# Mutating an antibody Fv against an SCP2 sterol-binding domain

The starting design is an antibody Fv that finds no convincing way to sit on its target, an SCP2 sterol-binding domain-containing protein from Chloroflexota. All structures here are modelled, and every verdict on binding is a prediction drawn from them, not a measurement.

Target: MPIPDTAKEIIEAMPRAFQPEKAQGLRATYQLELSGEGGGTWVMEIADGRCQVREGRADAPDGTLTMAASDYVALAKGELDVMGAFMSGRIQFQGDLGLAAKLPSLFKR

Starting design: VH: QVQLVQSGAEVKKPGASVKVSCKAFGYNFTNNLIHWVRQAPGQGLEWVGWILFYDGTTNYAQKFQGRVTMTRDTSISTAYMELSRLRSDDTAVYYCARLVLFRRGLDIWGQGTMVTVSS VL: DIQMTQSPSSVSASVGDRVTIACRASESISNNLNWYQQRPGKAPQLLIYAASRLQSGVPSRFSGSGSGTDFTLTINSLQPEDFATYYCQQLYTSSSTFGGGTKLEIK

Predicted structure:
């Protein structure tokens, strides 16, 4: 399936792209904060081999990912220099860095 | 107070290797990239590469591929840069500098290590 | 690699002057441009990040502007301690690069 062109569509498709075998034992709540056009606030919950997303805020997320919506779309399409983005602050993560490191492997390209 | 302290000056012959250390004080490196930047006498700054302290991931300037190796020892909060097959034009002051992950600049620099390559 | 070109390579000015230094990137780097000051015999110090944001502790006479490929560092009311070399740096890609430097000489 082609990757959607908007952050909202990409995020809503993430449960279908989720790879339960890569998340053995993982229980985490991720807060997604996307800025700019097409941005918004989503919660992604991973537990018991399942991934669910919803719009809104978590009370106590295990990690918070902050970036522009346009960069999130580029990331999903494999068009973002991820380490360049981290170094420049275009991607920010608050929380356990191990949770940030796991994110890319949890989802099919 | 955060501080990066580098190893002392080195004099080397062409063909040798040098290993420069960069130790953090007052700070845990875990969430940092350590950049290495050199400056030949009277010249500008030249980026050599970086190492992510968390997992040891590196990225080197193309010019140094195959001659530079960056490593770290998490137990003593120390990063290293080793440059092999030295030439006279590798004579420079070598700086380490930190980039806090998700920050946008090299905010703390070591004092520099002079490496002189001469026959 | 993204190439960074600074101009002028040197400039002479008097205390109290306004000085402008330019930096051009070979391709767009958005606002991912940093400025560093290096006094003789010292390590560089971060002055400005994200093209226009002052690093903590940097005097307000320093300012940065620009986006895309063209960037400017401005020093208003030059002080004796501003005698130094200034470098721009792109931190947009994972392979960073520096400009060639601009030496500021105080008359």
């Amino acid at each position: 399936m082609p990757i959607p062109d908007t952050a909202k569509e990409i995020i809503e498709a993430m449960p279908r792209a989720f790879q339960p075998e890569k998340a053995q034992g993982l229980r985490a709540t991720y807060q997604l904060e996307l800025s700019g056009e097409g941005g918004g606030t989503w919660v992604m919950e991973i537990a018991d081999g399942r991934c669910q997303v919803r719009e809104g805020r978590a009370d106590a997320p295990d990690g918070t990912l902050t970036m522009a919506a346009s960069d999130y779309v580029a990331l999903a399409k494999g068009e973002l220099d991820v380490m360049g983005a981290f170094m420049s602050g275009r991607i920010q993560f608050q929380g356990d860095l191990g949770l940030a490191a796991k994110l890319p492997s949890l989802f099919k390209r | 107070q955060v501080q990066l302290v580098q190893s002392g000056a080195e004099v080397k012959k062409p063909g040798a290797s040098v290993k420069v250390s960069c130790k953090a004080f007052g700070y845990n490196f875990t969430n940092n990239l350590i950049h290495w930047v050199r400056q030949a006498p009277g010249q500008g700054l030249e980026w050599v590469g970086w190492i992510l302290f968390y997992d040891g991931t590196t990225n080197y300037a193309q010019k140094f591929q195959g001659r530079v190796t960056m490593t770290r020892d998490t137990s003593i909060s120390t990063a290293y840069m080793e440059l092999s097959r030295l030439r006279s034009d590798d004579t420079a002051v070598y700086y380490c500098a930190r980039l806090v992950l998700f920050r946008r600049g090299l905010d703390i620099w070591g004092q520099g290590t002079m490496v002189t390559v001469s026959s | 690699d993204i190439q960074m070109t600074q101009s002028p390579s040197s400039v002479s000015a008097s205390v109290g002057d306004r000085v402008t230094i330019a930096c051009r990137a070979s391709e767009s780097i958005s606002n991912n441009l940093n400025w560093y000051q290096q006094r003789p015999g010292k390590a560089p110090q971060l002055l400005i990040y994200a093209a226009s944001r002052l690093q903590s502790g940097v005097p307000s006479r320093f300012s940065g502007s620009g986006s895309g490929t063209d960037f400017t560092l401005t020093i208003n009311s030059l002080q004796p301690e501003d005698f130094a070399t200034y470098y721009c740096q792109q931190l947009y890609t994972s392979s960073s690069t520096f400009g060639g430097g601009t030496k500021l000489e105080i008359k």

Numbering runs sequentially along each chain. Binder residues are marked heavy or light, and each candidate is built on the best design so far, the working design.

## Heavy V100D + heavy L106F + light S95P

Two mutations fall in CDR-H3 and one in CDR-L3, where the old residues have no assignable contacts. The candidate comes out behind in the prediction. It too lacks a reliable pose, so there is no structural explanation to offer.

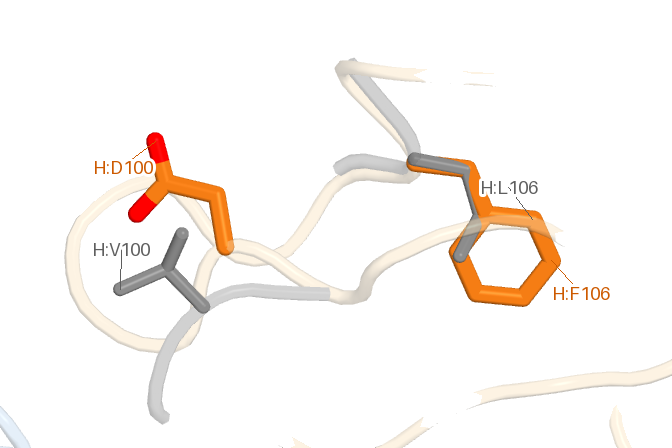
Heavy V100D and L106F, with the old binder laid onto the new pose, old side chains gray and new ones orange; target residues, blue in other close-ups, are too distant to draw. These views use one predicted model apiece and draw its polar contacts as dashes; the text counts only contacts that most of the models share.

## Heavy F29L + heavy L52F + heavy Y54F

Again from the unplaced start, CDR-H1 loses a ring, while CDR-H2 gains one and sheds a hydroxyl. This comes out ahead in the prediction and becomes the working design.

A pose now emerges, with heavy F52 against target M83, heavy F54 against target A101, and heavy L29 making no lasting contact. Nonpolar rings plausibly suit this greasy helical surface, though the three mutations share the credit.

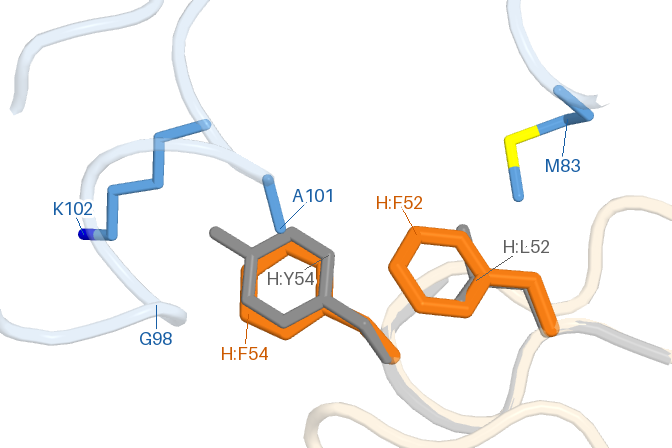
Heavy Y54F and L52F beside target M83, G98, A101 and K102, with the old binder laid onto the new pose.

## Heavy F54Y + heavy V100D + light S30G

Heavy F54, which rests on target A101, regains its hydroxyl; heavy V100 and light S30 have no steady partners. In the prediction, the candidate falls behind.

Heavy Y54 reaches target L97, G98 and A101, but heavy F102 loses target F86, I91 and Q92. A shift in CDR-H3 may contribute, although no single cause is isolated.

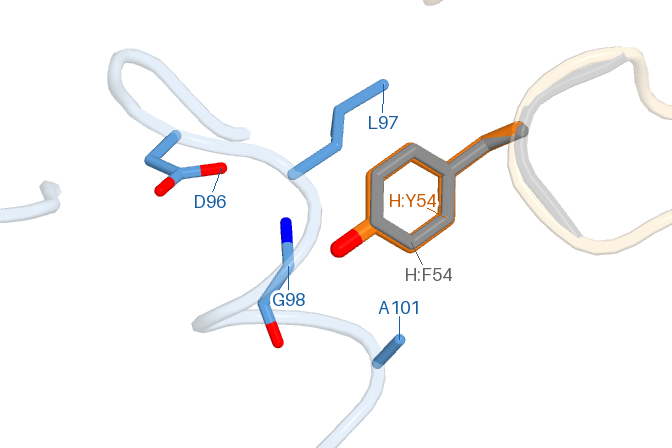
Heavy F54Y near target D96, L97, G98 and A101, with the old binder laid onto the new pose.

## Heavy L99F + heavy L101I + light S94G

In CDR-H3, heavy L99 lies against target M87 and heavy L101 against target F86. Light S94, in CDR-L3, hydrogen-bonds to target D81 through backbone and side chain and touches target M83. The candidate comes out far behind in the prediction.

No dependable pose survives. Glycine removes a hydrogen-bonding hydroxyl and may loosen the loop, while reshaping both leucines could disturb the packing.

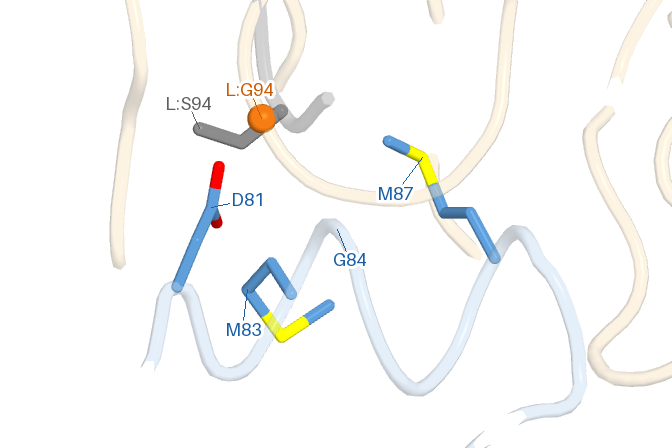
Light S94G near target D81, M83, G84 and M87, with the candidate laid onto the earlier pose.

## Heavy V100D + heavy L106F + light N32A

Of these residues, only light N32 in CDR-L1 steadily touches the target, at S88. The prediction puts this candidate far ahead, and all three mutations are carried forward.

Light A32 still meets target S88, and neither new heavy residue makes steady contact. Heavy R104 gains target G89, while heavy F102 gives up target F86, I91 and Q92, so those contacts are evidently dispensable. The smaller alanine may allow a closer fit. The heavy pair fared poorly earlier, but in another background and alongside light S95P.

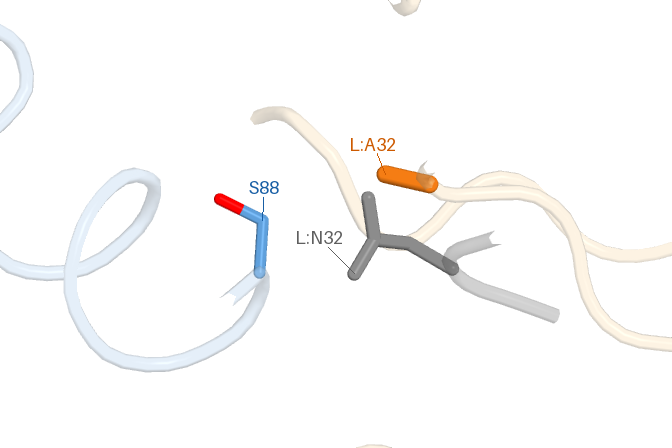
Light N32A beside target S88.

## Heavy F52L + heavy L99R + heavy R103Q

Heavy F52 bridges target M83 and L97, heavy L99 contacts target M87, and heavy R103 has no regular partner. This set lands far behind in the prediction.

The Fv can no longer be placed with confidence. Putting a charge against methionine is a likely cost, as is removing the bridging ring.

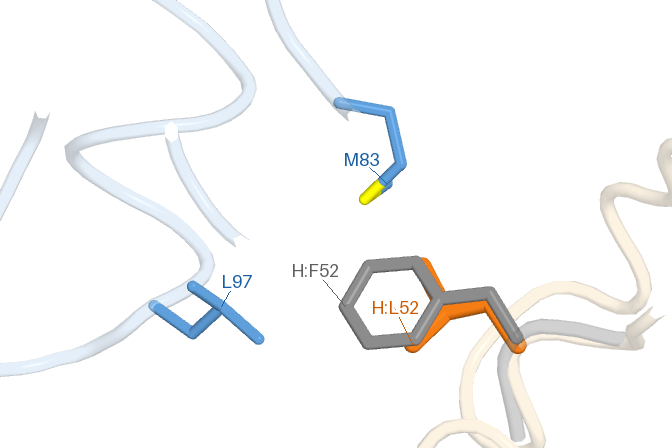
Heavy F52L near target M83 and L97, with the candidate laid onto the earlier pose.

## Heavy D55N + heavy L99F + light S30D

The leucine on target M87 becomes aromatic, and two positions without steady contacts change charge. The candidate comes out about level in the prediction and is not kept.

Heavy F99 retains target M87, light D30 grazes target R90, and heavy F54 loses target L97. A ring can therefore fit at heavy 99, which suggests that the earlier collapse with heavy L99F involved its companions.

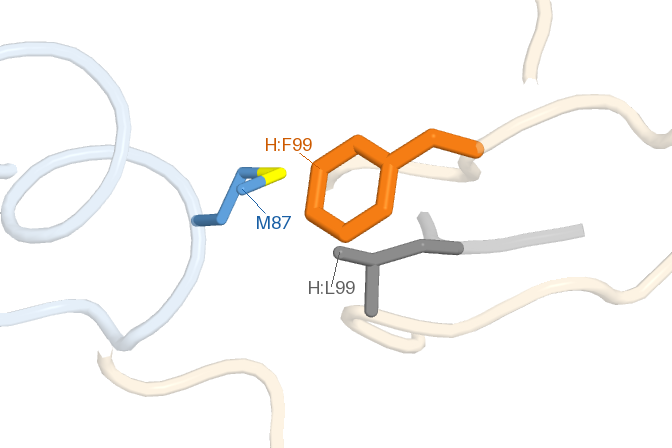
Heavy L99F beside target M87.

## Heavy L99F + light T93K + light S94N

The same ring near target M87 now accompanies two CDR-L3 mutations. Light T93 brushes target D81, G84 and M87, while light S94 bonds to target D81 and touches M83. The result is far behind in the prediction.

The pose becomes uncertain. Since heavy F99 was just tolerated, suspicion falls on the light pair, whose larger side chains may disrupt the fit around target D81.

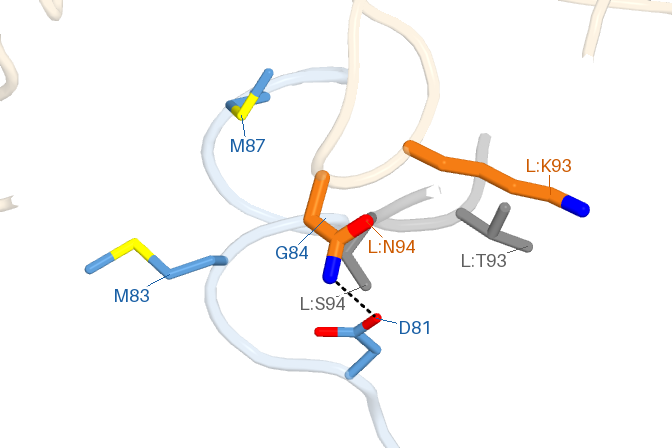
Light S94N and T93K near target D81, M83, G84 and M87.

## Heavy H35F + heavy T57S + light S30D

Heavy H35 in CDR-H1 only skims target M87, and the other two residues have no persistent contacts. Coming out ahead in the prediction, this becomes the working design.

Heavy F35 packs against target M87, heavy L101 gains target M83, and heavy F102 gains target L97. Light D30 just reaches target R90. Aromatic packing on methionine and charge attraction could both help, but their contributions are not separated.

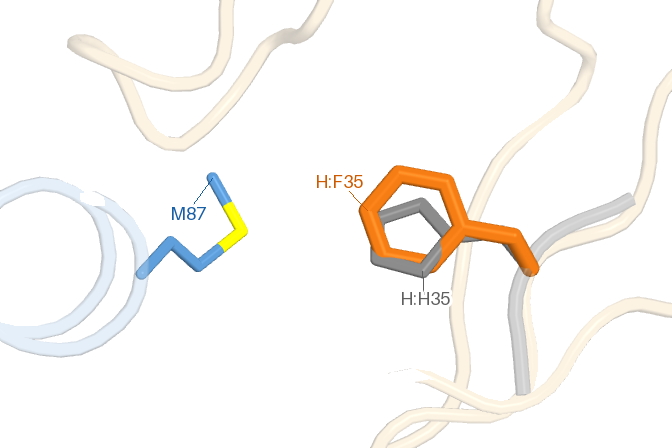
Heavy H35F beside target M87.

## Heavy L101F + heavy F102M + heavy R104S

Within CDR-H3, heavy L101 covers target M83, F86 and M87, and heavy F102 covers target F93 and L97. Heavy R104 lies along target S88 and G89, hydrogen-bonding to the S88 backbone. The prediction places the candidate behind.

Heavy F101 misses target M87, heavy M102 trades target L97 for Q94, and heavy S104 disengages, probably being too short. Light Y92 also loses a hydrogen bond to target R90. Any of these losses could matter.

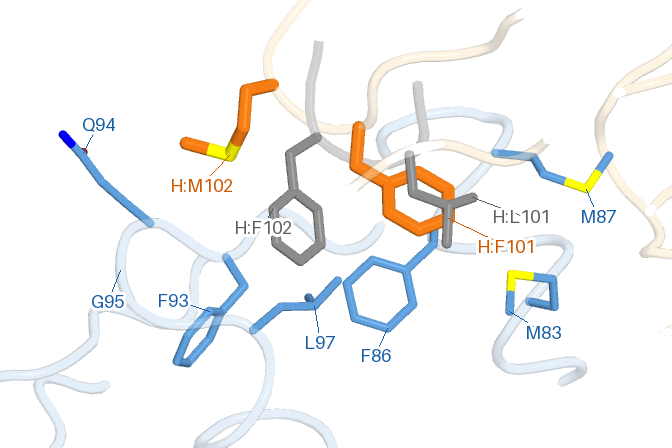
Heavy L101F and F102M among target M83, F86, M87, F93, Q94 and L97.

## Heavy N31L + heavy S57D + heavy R104Q

Heavy N31 grazes target L97, heavy S57 has no steady contact, and heavy R104 holds target S88 and G89. This one comes out far behind in the prediction.

Heavy L31 now rests on target L97, and heavy Q104 keeps the backbone bond and target G89, losing only the packing on target S88. These contacts hardly explain so large a drop. Charge might, since an arginine leaves and an aspartate arrives.

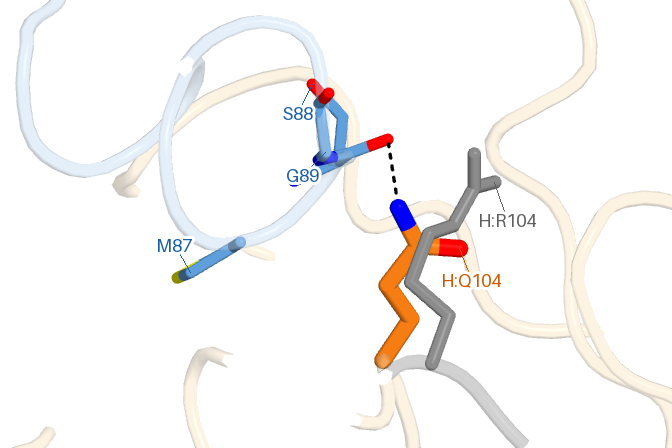
Heavy R104Q beside target M87, S88 and G89.

## Heavy F52M + heavy R104L + light T93Y

These mutations replace the ring on target M83 and L97, the arginine on target S88 and G89, and the threonine skimming target D81, G84 and M87. Together they finish far behind in the prediction.

Heavy M52 scarcely reaches target L97, and heavy L104 keeps only target G89. Light Y93 meets target D81, but light Y92 loses a hydrogen bond to target R90. Poorer packing and lost hydrogen bonds probably add up.

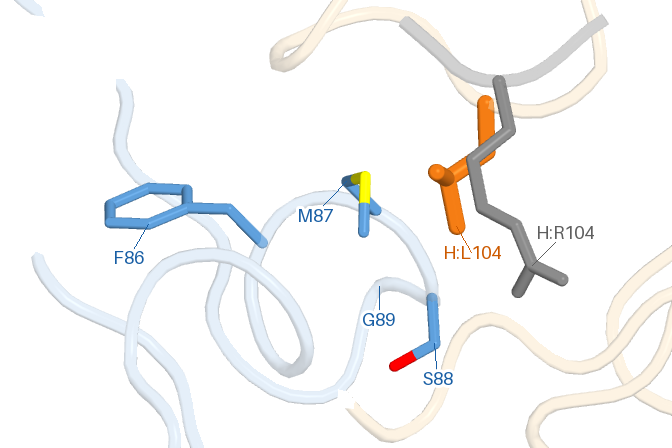
Heavy R104L near target F86, M87, S88 and G89.

## Heavy F35H + heavy F106L + light S95T

Two reversions join a conservative CDR-L3 mutation; only heavy F35 has a steady partner, target M87. The prediction comes out roughly even, and the working design stays.

Heavy H35 makes only glancing contact with target M87, and heavy L33 loses that residue. Heavy L101 exchanges target M83 for L97, which heavy F102 releases. Such tolerance cautions against crediting heavy H35F alone for the earlier gain.

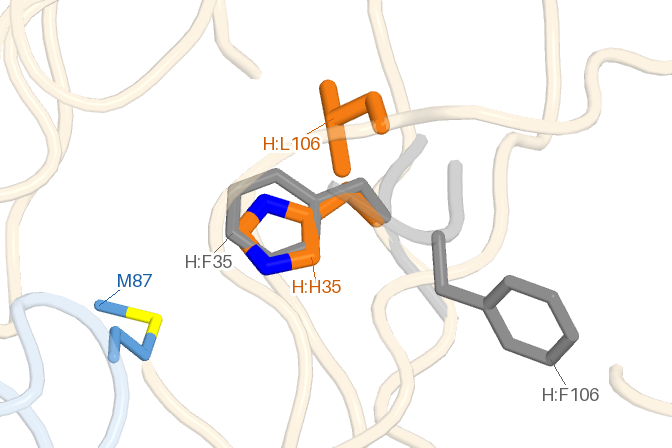
Heavy F35H and F106L with target M87.

## Heavy W50M + heavy F54Y + light S94H

Heavy W50 contacts target M83, heavy F54 spans target L97, G98 and A101, and light S94 engages target D81 and M83. The candidate comes out about level in the prediction and is set aside.

Heavy M50 keeps target M83, while heavy Y54 loses target L97. Light H94 moves its packing to target D81 and preserves the hydrogen bonds, suggesting that these matter more than serine itself.

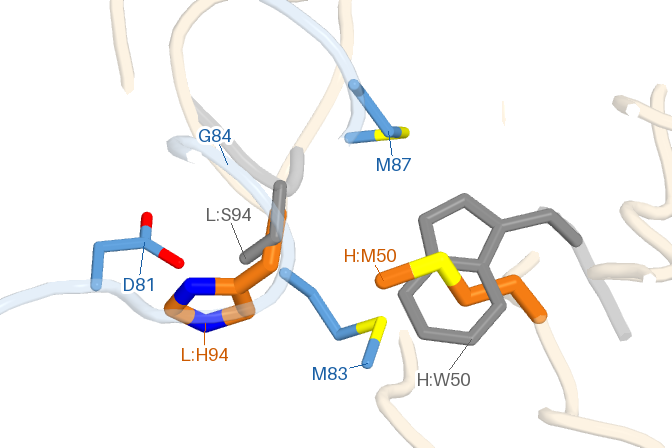
Light S94H and heavy W50M near target D81, M83, G84 and M87.

## Heavy N31L + heavy F52L + heavy D100I

Heavy N31 brushes target L97, heavy F52 spans target M83 and L97, and heavy D100 has no stable contact. In the prediction, this combination ends up behind.

Heavy L31 settles on target L97 and heavy F102 gains target A100, but heavy L52 hardly reaches target M83. Heavy F54 loses target L97, and light Y92 loses a bond to target R90. The missing ring is a plausible cause, though heavy I100 could act indirectly.

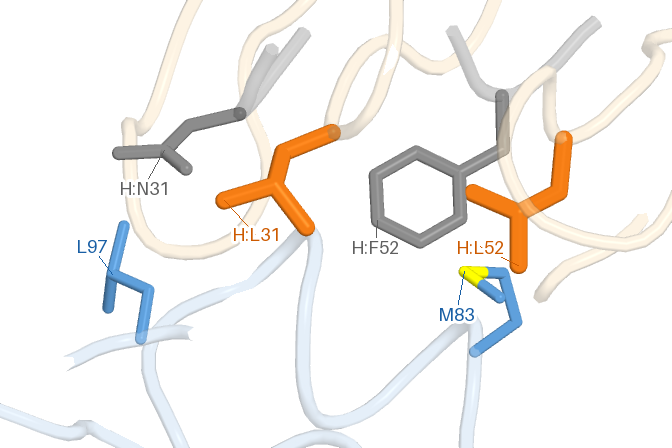
Heavy F52L and N31L near target M83 and L97.

## The final design and what the target favors

The best design carries heavy F29L + H35F + L52F + Y54F + T57S + V100D + L106F and light S30D + N32A. It comes out far ahead of the start in the prediction, with a moderately confident interface.

Final design: VH: QVQLVQSGAEVKKPGASVKVSCKAFGYNLTNNLIFWVRQAPGQGLEWVGWIFFFDGSTNYAQKFQGRVTMTRDTSISTAYMELSRLRSDDTAVYYCARLDLFRRGFDIWGQGTMVTVSS VL: DIQMTQSPSSVSASVGDRVTIACRASESIDNALNWYQQRPGKAPQLLIYAASRLQSGVPSRFSGSGSGTDFTLTINSLQPEDFATYYCQQLYTSSSTFGGGTKLEIK

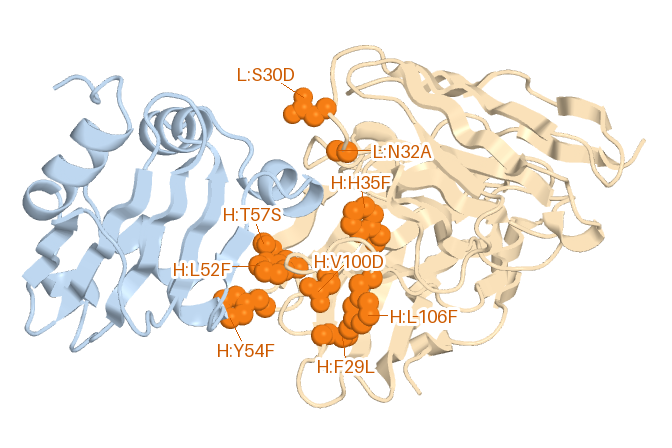
The final complex, with the target pale blue, the binder pale orange and side chains that differ from the start as orange spheres.

The predictions favor a hydrophobic cover over target M83, F86, M87, F93, L97 and A101, supplied by heavy L33, F35, W50, F52, F54, L99, L101 and F102. Phenylalanine looks preferable at heavy 52, while heavy 35, 50, 54 and 99 accept some variation.

Around that patch, they favor hydrogen bonds from light S94 to target D81, light Y92 to target R90, and heavy R104 to the target S88 backbone, with a small side chain at light 32.

They disfavor combinations that remove the heavy 52 ring, replace heavy R104, put a charge at heavy 99, enlarge light 93, or place glycine or asparagine at light 94. Because the mutations always came in groups, each single-position preference remains an inference.